# An antibody Fv against a thioredoxin-like ferredoxin

Our target was a thioredoxin-like [2Fe-2S] ferredoxin, an iron-sulfur protein from the Bacteroidota/Chlorobiota group.

Here is its sequence, possibly one domain of the protein: MSKKYELPSQVVCMCMGSKCRKYNKDYYKDLKDALKKSHLHHQVEILKTDCTGRCKFAPVVCFQPQNRWLIDFSEKEWQKNIQDLFEIKL

And here is the antibody Fv we started from: VH: QVQLVQSGSELKKPGASVKVSCKASGYTFTRFSLNWVRQAPGQGLEWMGWIFTYDGEPTYAQGFTGRFVFSLDTSVSTAYLQISSLKAEDTAVYYCARLGPPNPGSGTSVGQLAVWGQGTTVTVSS VL: DIQMTQSPSTLSASVGDRVTITCRASQSIGSMLAWYQQKPGKAPKLLIYKASSLQSGVPSRFSGSGSGTEFTLTISSLQPDDFATYYCQQRYNLPRTFGQGTKLEIK

Backbone model:
Amino acid sequence: MSKKYELPSQVVCMCMGSKCRKYNKDYYKDLKDALKKSHLHHQVEILKTDCTGRCKFAPVVCFQPQNRWLIDFSEKEWQKNIQDLFEIKL
Amino acid sequence: QVQLVQSGSELKKPGASVKVSCKASGYTFTRFSLNWVRQAPGQGLEWMGWIFTYDGEPTYAQGFTGRFVFSLDTSVSTAYLQISSLKAEDTAVYYCARLGPPNPGSGTSVGQLAVWGQGTTVTVSS
Amino acid sequence: DIQMTQSPSTLSASVGDRVTITCRASQSIGSMLAWYQQKPGKAPKLLIYKASSLQSGVPSRFSGSGSGTEFTLTISSLQPDDFATYYCQQRYNLPRTFGQGTKLEIK
Repeated sequence: MSKKYELPSQVVCMCMGSKCRKYNKDYYKDLKDALKKSHLHHQVEILKTDCTGRCKFAPVVCFQPQNRWLIDFSEKEWQKNIQDLFEIKL
Repeated sequence: QVQLVQSGSELKKPGASVKVSCKASGYTFTRFSLNWVRQAPGQGLEWMGWIFTYDGEPTYAQGFTGRFVFSLDTSVSTAYLQISSLKAEDTAVYYCARLGPPNPGSGTSVGQLAVWGQGTTVTVSS
Repeated sequence: DIQMTQSPSTLSASVGDRVTITCRASQSIGSMLAWYQQKPGKAPKLLIYKASSLQSGVPSRFSGSGSGTEFTLTISSLQPDDFATYYCQQRYNLPRTFGQGTKLEIK
């Protein structure tokens, strides 16, 4: 049975520039795994991006459509935003 | 089939306590949070918060951070809403609801409350 | 908090009519809007998600549109079974606020 193609309702943009990737590579893996376990991986798309020009504020992510930007954030701040937006645990 | 079945109606006096149950079936209970929604007589729906069934961590909407307690018994796939020191204004129908999808892997409604319990009427009268 | 305002509060219409119910958000919520139908004594039922996507099992006479702050639910040809109260809800931010409801009464 072929899967129906759907556009995501939400997007997480994760900077993978050299300074950001030091943090965001693990955050990406954690989020990807959590979305799959919660059956959200078709509704929430993770877009990995090149350097956004904000590397001195690493790590950098943004959430769309909310246009919520996180910079220089802690793992706890990351976890709280994911929990609040998607109602899942990392 | 995914299903949420709630406990029966309760008639209570002011000052008493009540514990509403919400038993889940047809899916892995610990994989989906459960939301609680209140509806006072003749009023609209009011979101109360949710509980993570993974570890029992609750999140309460403002106004529900006192006398309202969300809890779990994962051994019987059941969530609970306990209301202490009942007041007349607590008279309402209380719903549990889960984010979609109704079936694992059929996820078009994943971010929305697609599965609802039948509701539990709590009546508080003096 | 994001306020969700529905209009009208009550709508009277006849079987076969086209009806439109609106929901306005106090700030942009993108397309993160759902519509629910509730009949007396029953739990709410999801009709529309992502503002315009029809939930499985919902008749095609129901449709949703809008994005940002203005959203509509349309019933193209009202049936007796559509007599109910309709709620919108946003899940863009916490708290997950509902609109106050629109009661659809059949003349």

Numbering runs sequentially along each chain. The site on the target brought together residues from Glu6 to Gln10, Ala34 to Gln43, Pro65 to Arg68, and Gln83 to Lys89. I'll label antibody residues heavy-chain or light-chain; the others belong to the target.

All the structures and binding outcomes here were computed, not measured. Each candidate made one swap in the best design so far, the current lead, and was compared with it.

## The light-chain loops and CDR-H2

We began with light-chain Tyr92Phe. According to the prediction, it made the binder better at holding the target, and it became the current lead. Both rings lay against Pro65 and Gln66, and the antibody backbone kept its hydrogen bond to Gln66. The hydroxyl's bond to the Gln66 backbone disappeared, but heavy-chain Pro101 reached His39 and light-chain Lys50 paired with Glu6, so the benefit may have been indirect.

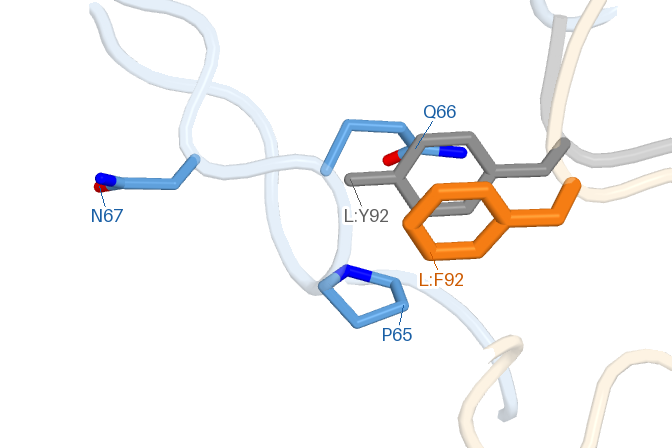
Light-chain Tyr92Phe, with the old side chain gray, the new one orange, and target Pro65, Gln66 and Asn67 blue. Here and below, any dashes link polar atoms that lie close in one sampled model; the discussion ignores those that don't recur across predictions.

Next came light-chain Met32Leu. Per the model, binding moved neither up nor down to speak of, so methionine stayed. Both hydrophobic side chains rested on Gln10 and Pro65, apparently doing the same job.

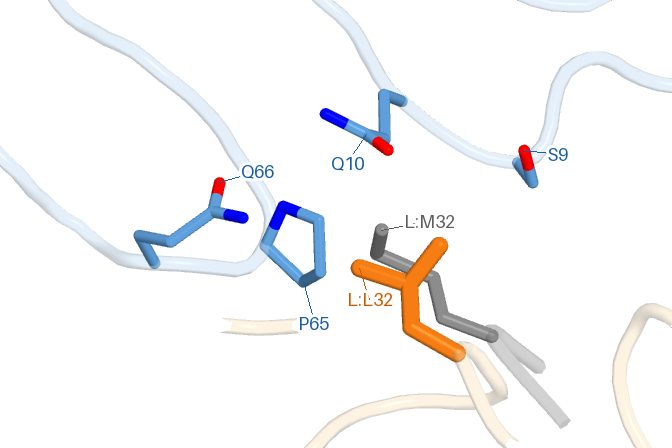
Light-chain Met32Leu beside target Ser9, Gln10, Pro65 and Gln66.

With heavy-chain Trp50Gly, predicted binding came out weaker than for the current lead. Tryptophan had leaned against Glu87, whereas glycine made no lasting contact. Removing that big ring probably left a hollow.

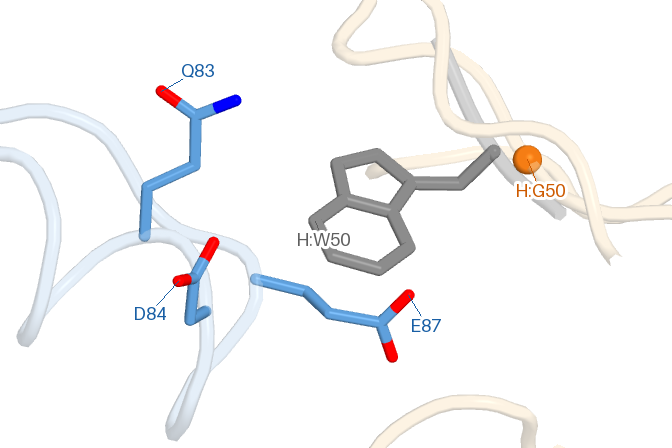
Heavy-chain Trp50Gly with target Gln83, Asp84 and Glu87.

Basically, heavy-chain Tyr54Glu pushed computed binding upward, and it was kept. Either residue only grazed Lys89, so direct contacts didn't explain the gain. Longer-range attraction between the acid and the lysine was one possibility.

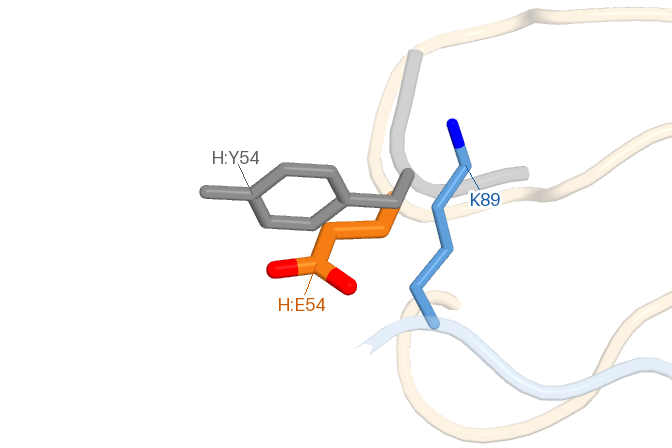
Heavy-chain Tyr54Glu near target Lys89.

## Around Glu87 and Pro65

The next candidate carried light-chain Arg91Phe. The prediction made it far worse at holding the target. Arginine had formed a salt bridge with Glu87, and with phenylalanine the complex could not be placed reliably. Presumably an enclosed acid needed its positive partner, and a neutral ring couldn't substitute.

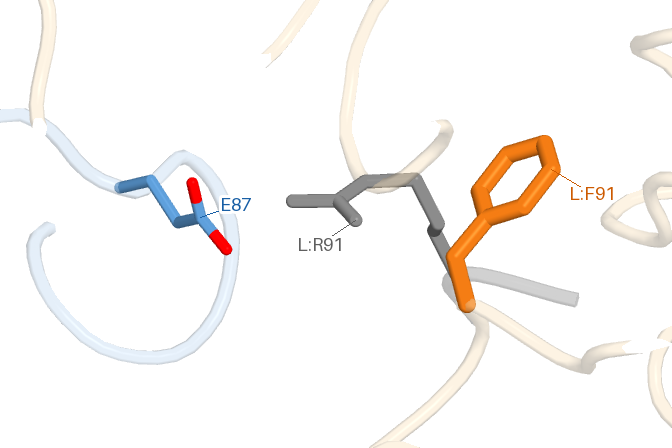
Light-chain Arg91Phe with target Glu87.

After heavy-chain Ser33Asp, modelled binding moved sharply downward. Serine had only brushed Glu87 in the current lead, and the variant gave no trustworthy pose. My reading is that two negative charges came too close.

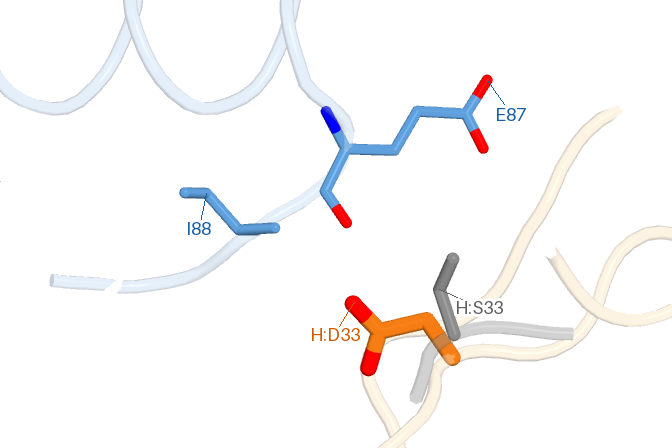
Heavy-chain Ser33Asp, laid onto the earlier design's pose, with target Glu87 and Ile88.

Then light-chain Met32Leu came round again. Predicted binding came out stronger than for the current lead, and leucine was carried forward. It touched Gln10 and Pro65 as before; elsewhere, heavy-chain Ser33 settled against Glu87, while light-chain Arg96 lost its salt bridge to that acid. Only heavy-chain Tyr54Glu separated the two attempts, so either context or variation in the prediction may have made the difference.

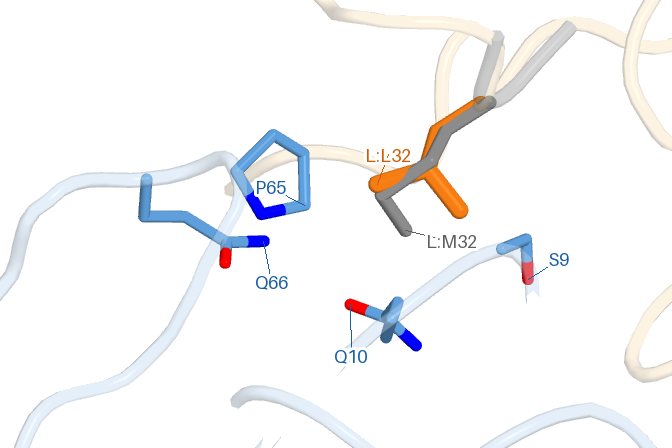
Light-chain Met32Leu among target Ser9, Gln10, Pro65 and Gln66.

## The heavy-chain loops facing Lys37, His39 and Lys89

Heavy-chain Arg31Asp pushed computed binding basically nowhere, and arginine stayed. Packing against Lys37 gave way to a salt bridge with it. Perhaps the new charge pair merely repaid the lost packing and the cost of shedding water.

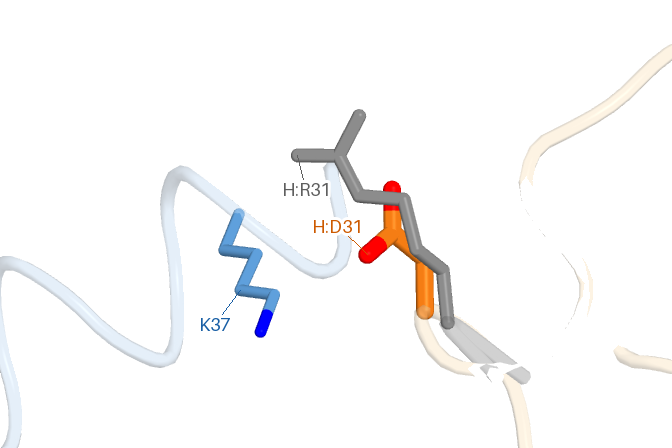
Heavy-chain Arg31Asp next to target Lys37.

According to the prediction, heavy-chain Asp55Gly loosened the binder's hold. Aspartate had both packed against Lys89 and formed a salt bridge with it; glycine hardly reached it. The heavy-chain Glu54 backbone picked up Lys89 and light-chain Arg96 regained Glu87, but some packing at Asp84 and Glu87 went. Apparently the gains didn't cover the losses.

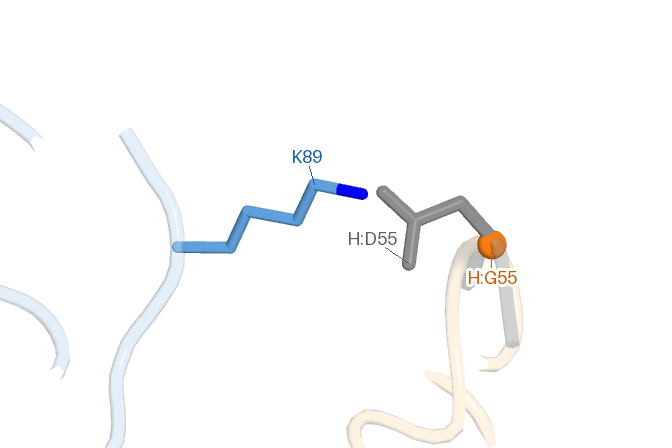
Heavy-chain Asp55Gly with target Lys89.

Per the model, heavy-chain Phe32Pro moved binding upward, giving us a new lead. Phenylalanine had only skimmed His39, and proline had no persistent contact at all. But consider the neighbours: heavy-chain Arg31 gained hydrogen bonds to Ser38 and the Lys89 backbone. Heavy-chain Pro102 also replaced heavy-chain Pro101 against His39, and heavy-chain Ser109 left Leu40. Proline restricts the backbone, so it may have helped by shaping CDR-H1.

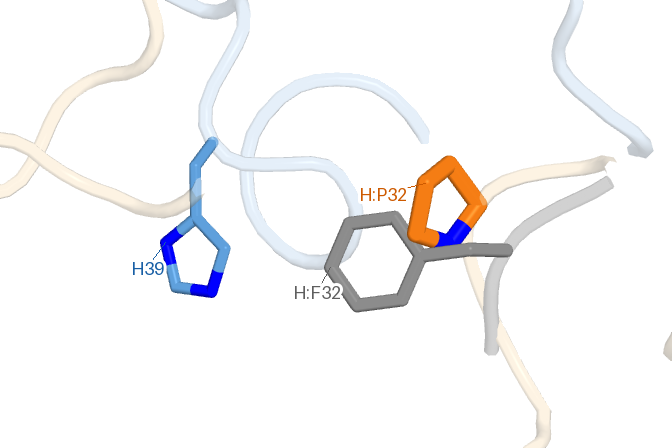
Heavy-chain Phe32Pro near target His39.

## CDR-H3 and CDR-L3, from Asp84 to Glu87

With heavy-chain Leu99Ser, predicted binding came out much weaker than for the current lead. Leucine had pressed against Glu87, and serine hydrogen-bonded to it instead. Among other shifts, heavy-chain Asn35 lost its own bond to Glu87. A small polar group seemed a poor exchange for hydrophobic bulk.

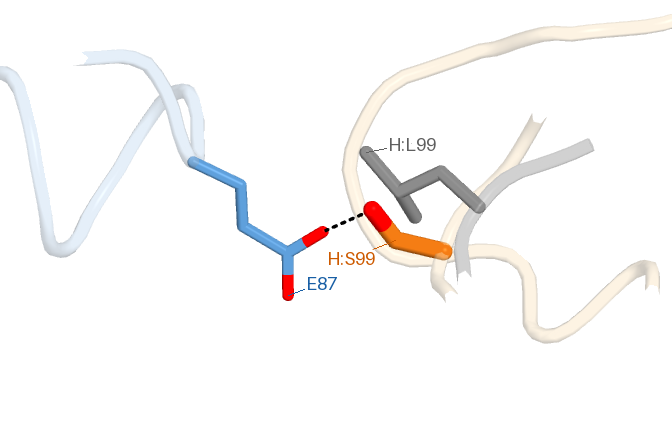
Heavy-chain Leu99Ser with target Glu87, the old binder laid onto the new pose.

At the same position, heavy-chain Leu99Pro pushed computed binding downward, though less severely. Proline still packed against Glu87, which may be why it cost less than serine. Further along, however, CDR-H3 lost contacts with His39 and His42 while gaining one with Leu40, suggesting a displaced loop.

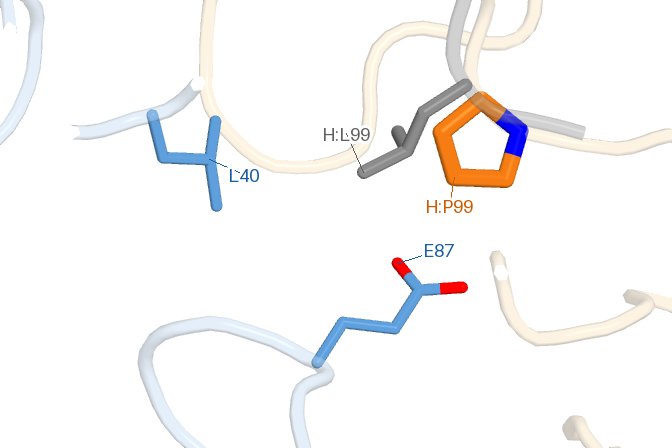
Heavy-chain Leu99Pro with target Leu40 and Glu87.

Light-chain Arg96Glu, according to the prediction, left the binder far worse at holding the target. Arginine had donated hydrogen bonds to the backbone of Asp84 and Leu85, and the variant yielded no dependable pose. A carboxylate couldn't donate those bonds, and was probably repelled by the nearby acids too.

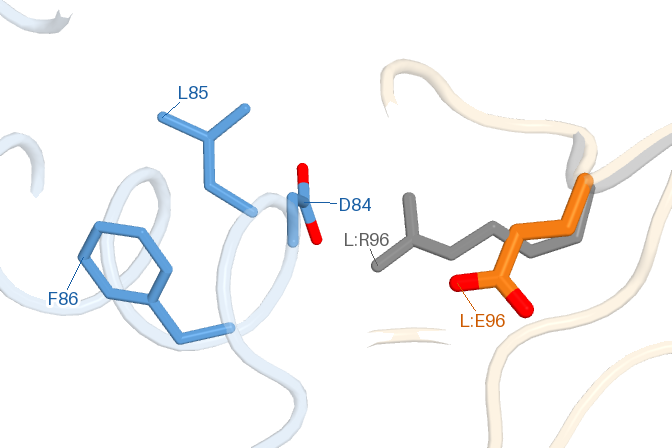
Light-chain Arg96Glu, laid onto the earlier design's pose, with target Asp84, Leu85 and Phe86.

## Near the two ends of the target chain

After light-chain Leu32His, modelled binding fell a long way. Leucine had covered Ser9, Gln10 and Pro65. Histidine kept Gln10 and bonded to the Ser9 backbone but let go of Pro65, and across the interface, heavy-chain contacts with Lys89 were lost. The flat, polar ring may have shifted how the whole antibody sat.

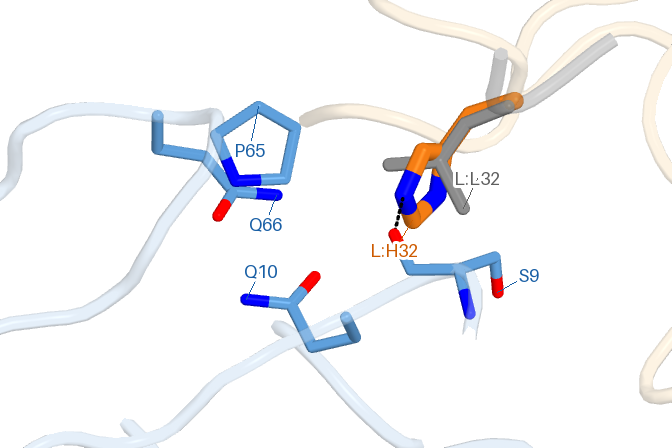
Light-chain Leu32His beside target Ser9, Gln10, Pro65 and Gln66.

With heavy-chain Phe52Arg, predicted binding came out far weaker. The ring had spanned Gln83, Glu87, Ile88 and Lys89, while arginine engaged only Gln83, by packing and hydrogen bonding. Heavy-chain Ser33 lost its bond to Glu87, and heavy-chain Glu57 its salt bridge to Lys89. Lost packing and a positive charge near the lysine likely both hurt.

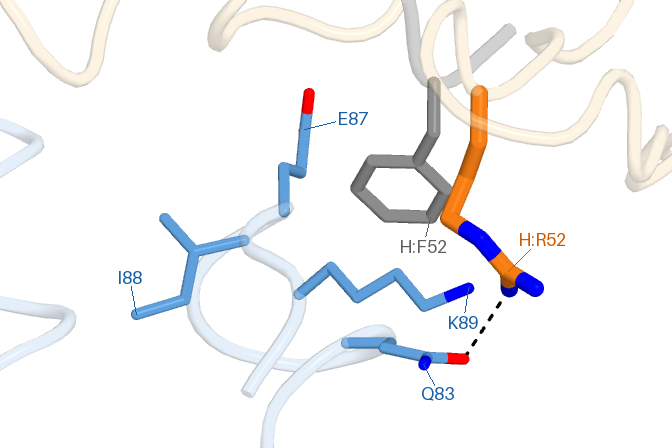
Heavy-chain Phe52Arg with target Gln83, Glu87, Ile88 and Lys89.

Basically, heavy-chain Thr108Arg left computed binding where it was, so threonine remained. Arginine kept the packing against His42, added a hydrogen bond to it and formed a salt bridge with Glu6, but gave up threonine's bond to the His39 backbone. That loss, plus pinning down a flexible side chain, may have cancelled the gains.

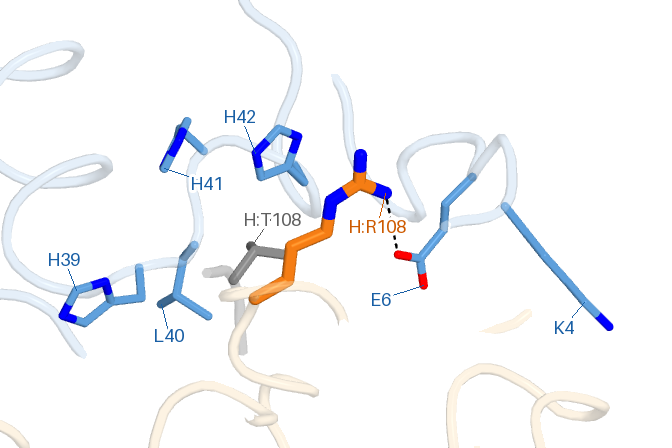
Heavy-chain Thr108Arg with target Lys4, Glu6 and His39 through His42.

Heavy-chain Glu54Tyr restored the starting residue. According to the prediction, it made the binder much worse at holding the target. By now glutamate was resting against Lys89; tyrosine found no stable contact, and heavy-chain Arg31 lost its bond to Ser38. Both directions of this swap therefore suggested that an acid suited the lysine's surroundings.

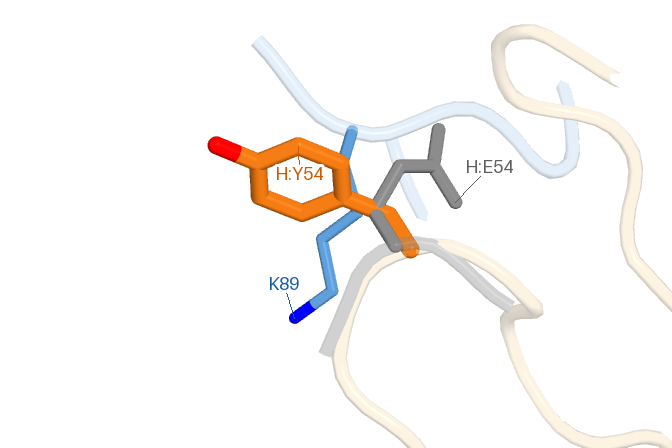
Heavy-chain Glu54Tyr near target Lys89.

## The whole interface

The best design combined light-chain Met32Leu/Tyr92Phe with heavy-chain Phe32Pro/Tyr54Glu. It was predicted to bind far better than the start, with a confidently modelled interface.

Here is its sequence: VH: QVQLVQSGSELKKPGASVKVSCKASGYTFTRPSLNWVRQAPGQGLEWMGWIFTEDGEPTYAQGFTGRFVFSLDTSVSTAYLQISSLKAEDTAVYYCARLGPPNPGSGTSVGQLAVWGQGTTVTVSS VL: DIQMTQSPSTLSASVGDRVTITCRASQSIGSLLAWYQQKPGKAPKLLIYKASSLQSGVPSRFSGSGSGTEFTLTISSLQPDDFATYYCQQRFNLPRTFGQGTKLEIK

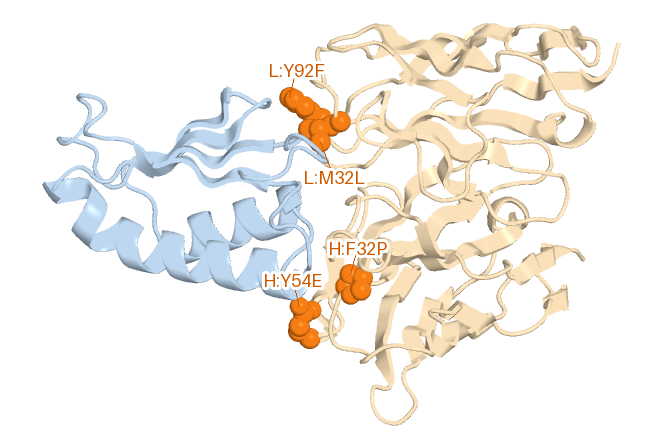
The final complex, with the target pale blue, the binder pale orange, and side chains that differ from the start as orange spheres.

So what did this target want? Above all, the predictions favored a fitted pocket for Glu87: positive charge from light-chain Arg91, neutral hydrogen bonding from heavy-chain Ser33 and Asn35, and bulky walls from heavy-chain Trp50, Phe52 and Leu99. Light-chain Arg96 held the adjoining backbone.

Around Lys89 they favored acids at heavy-chain 54 and 55, alongside the unaltered heavy-chain Glu57. Against Pro65 they favored nonpolar side chains, light-chain Leu32 and Phe92. At heavy-chain 32 they preferred proline, probably for loop shape.

They argued against putting acids beside Asp84 and Glu87, shrinking the pocket's walls, or trading broad hydrophobic packing for a hydrogen bond. And salt bridges added from heavy-chain 31 or 108 brought no clear predicted gain.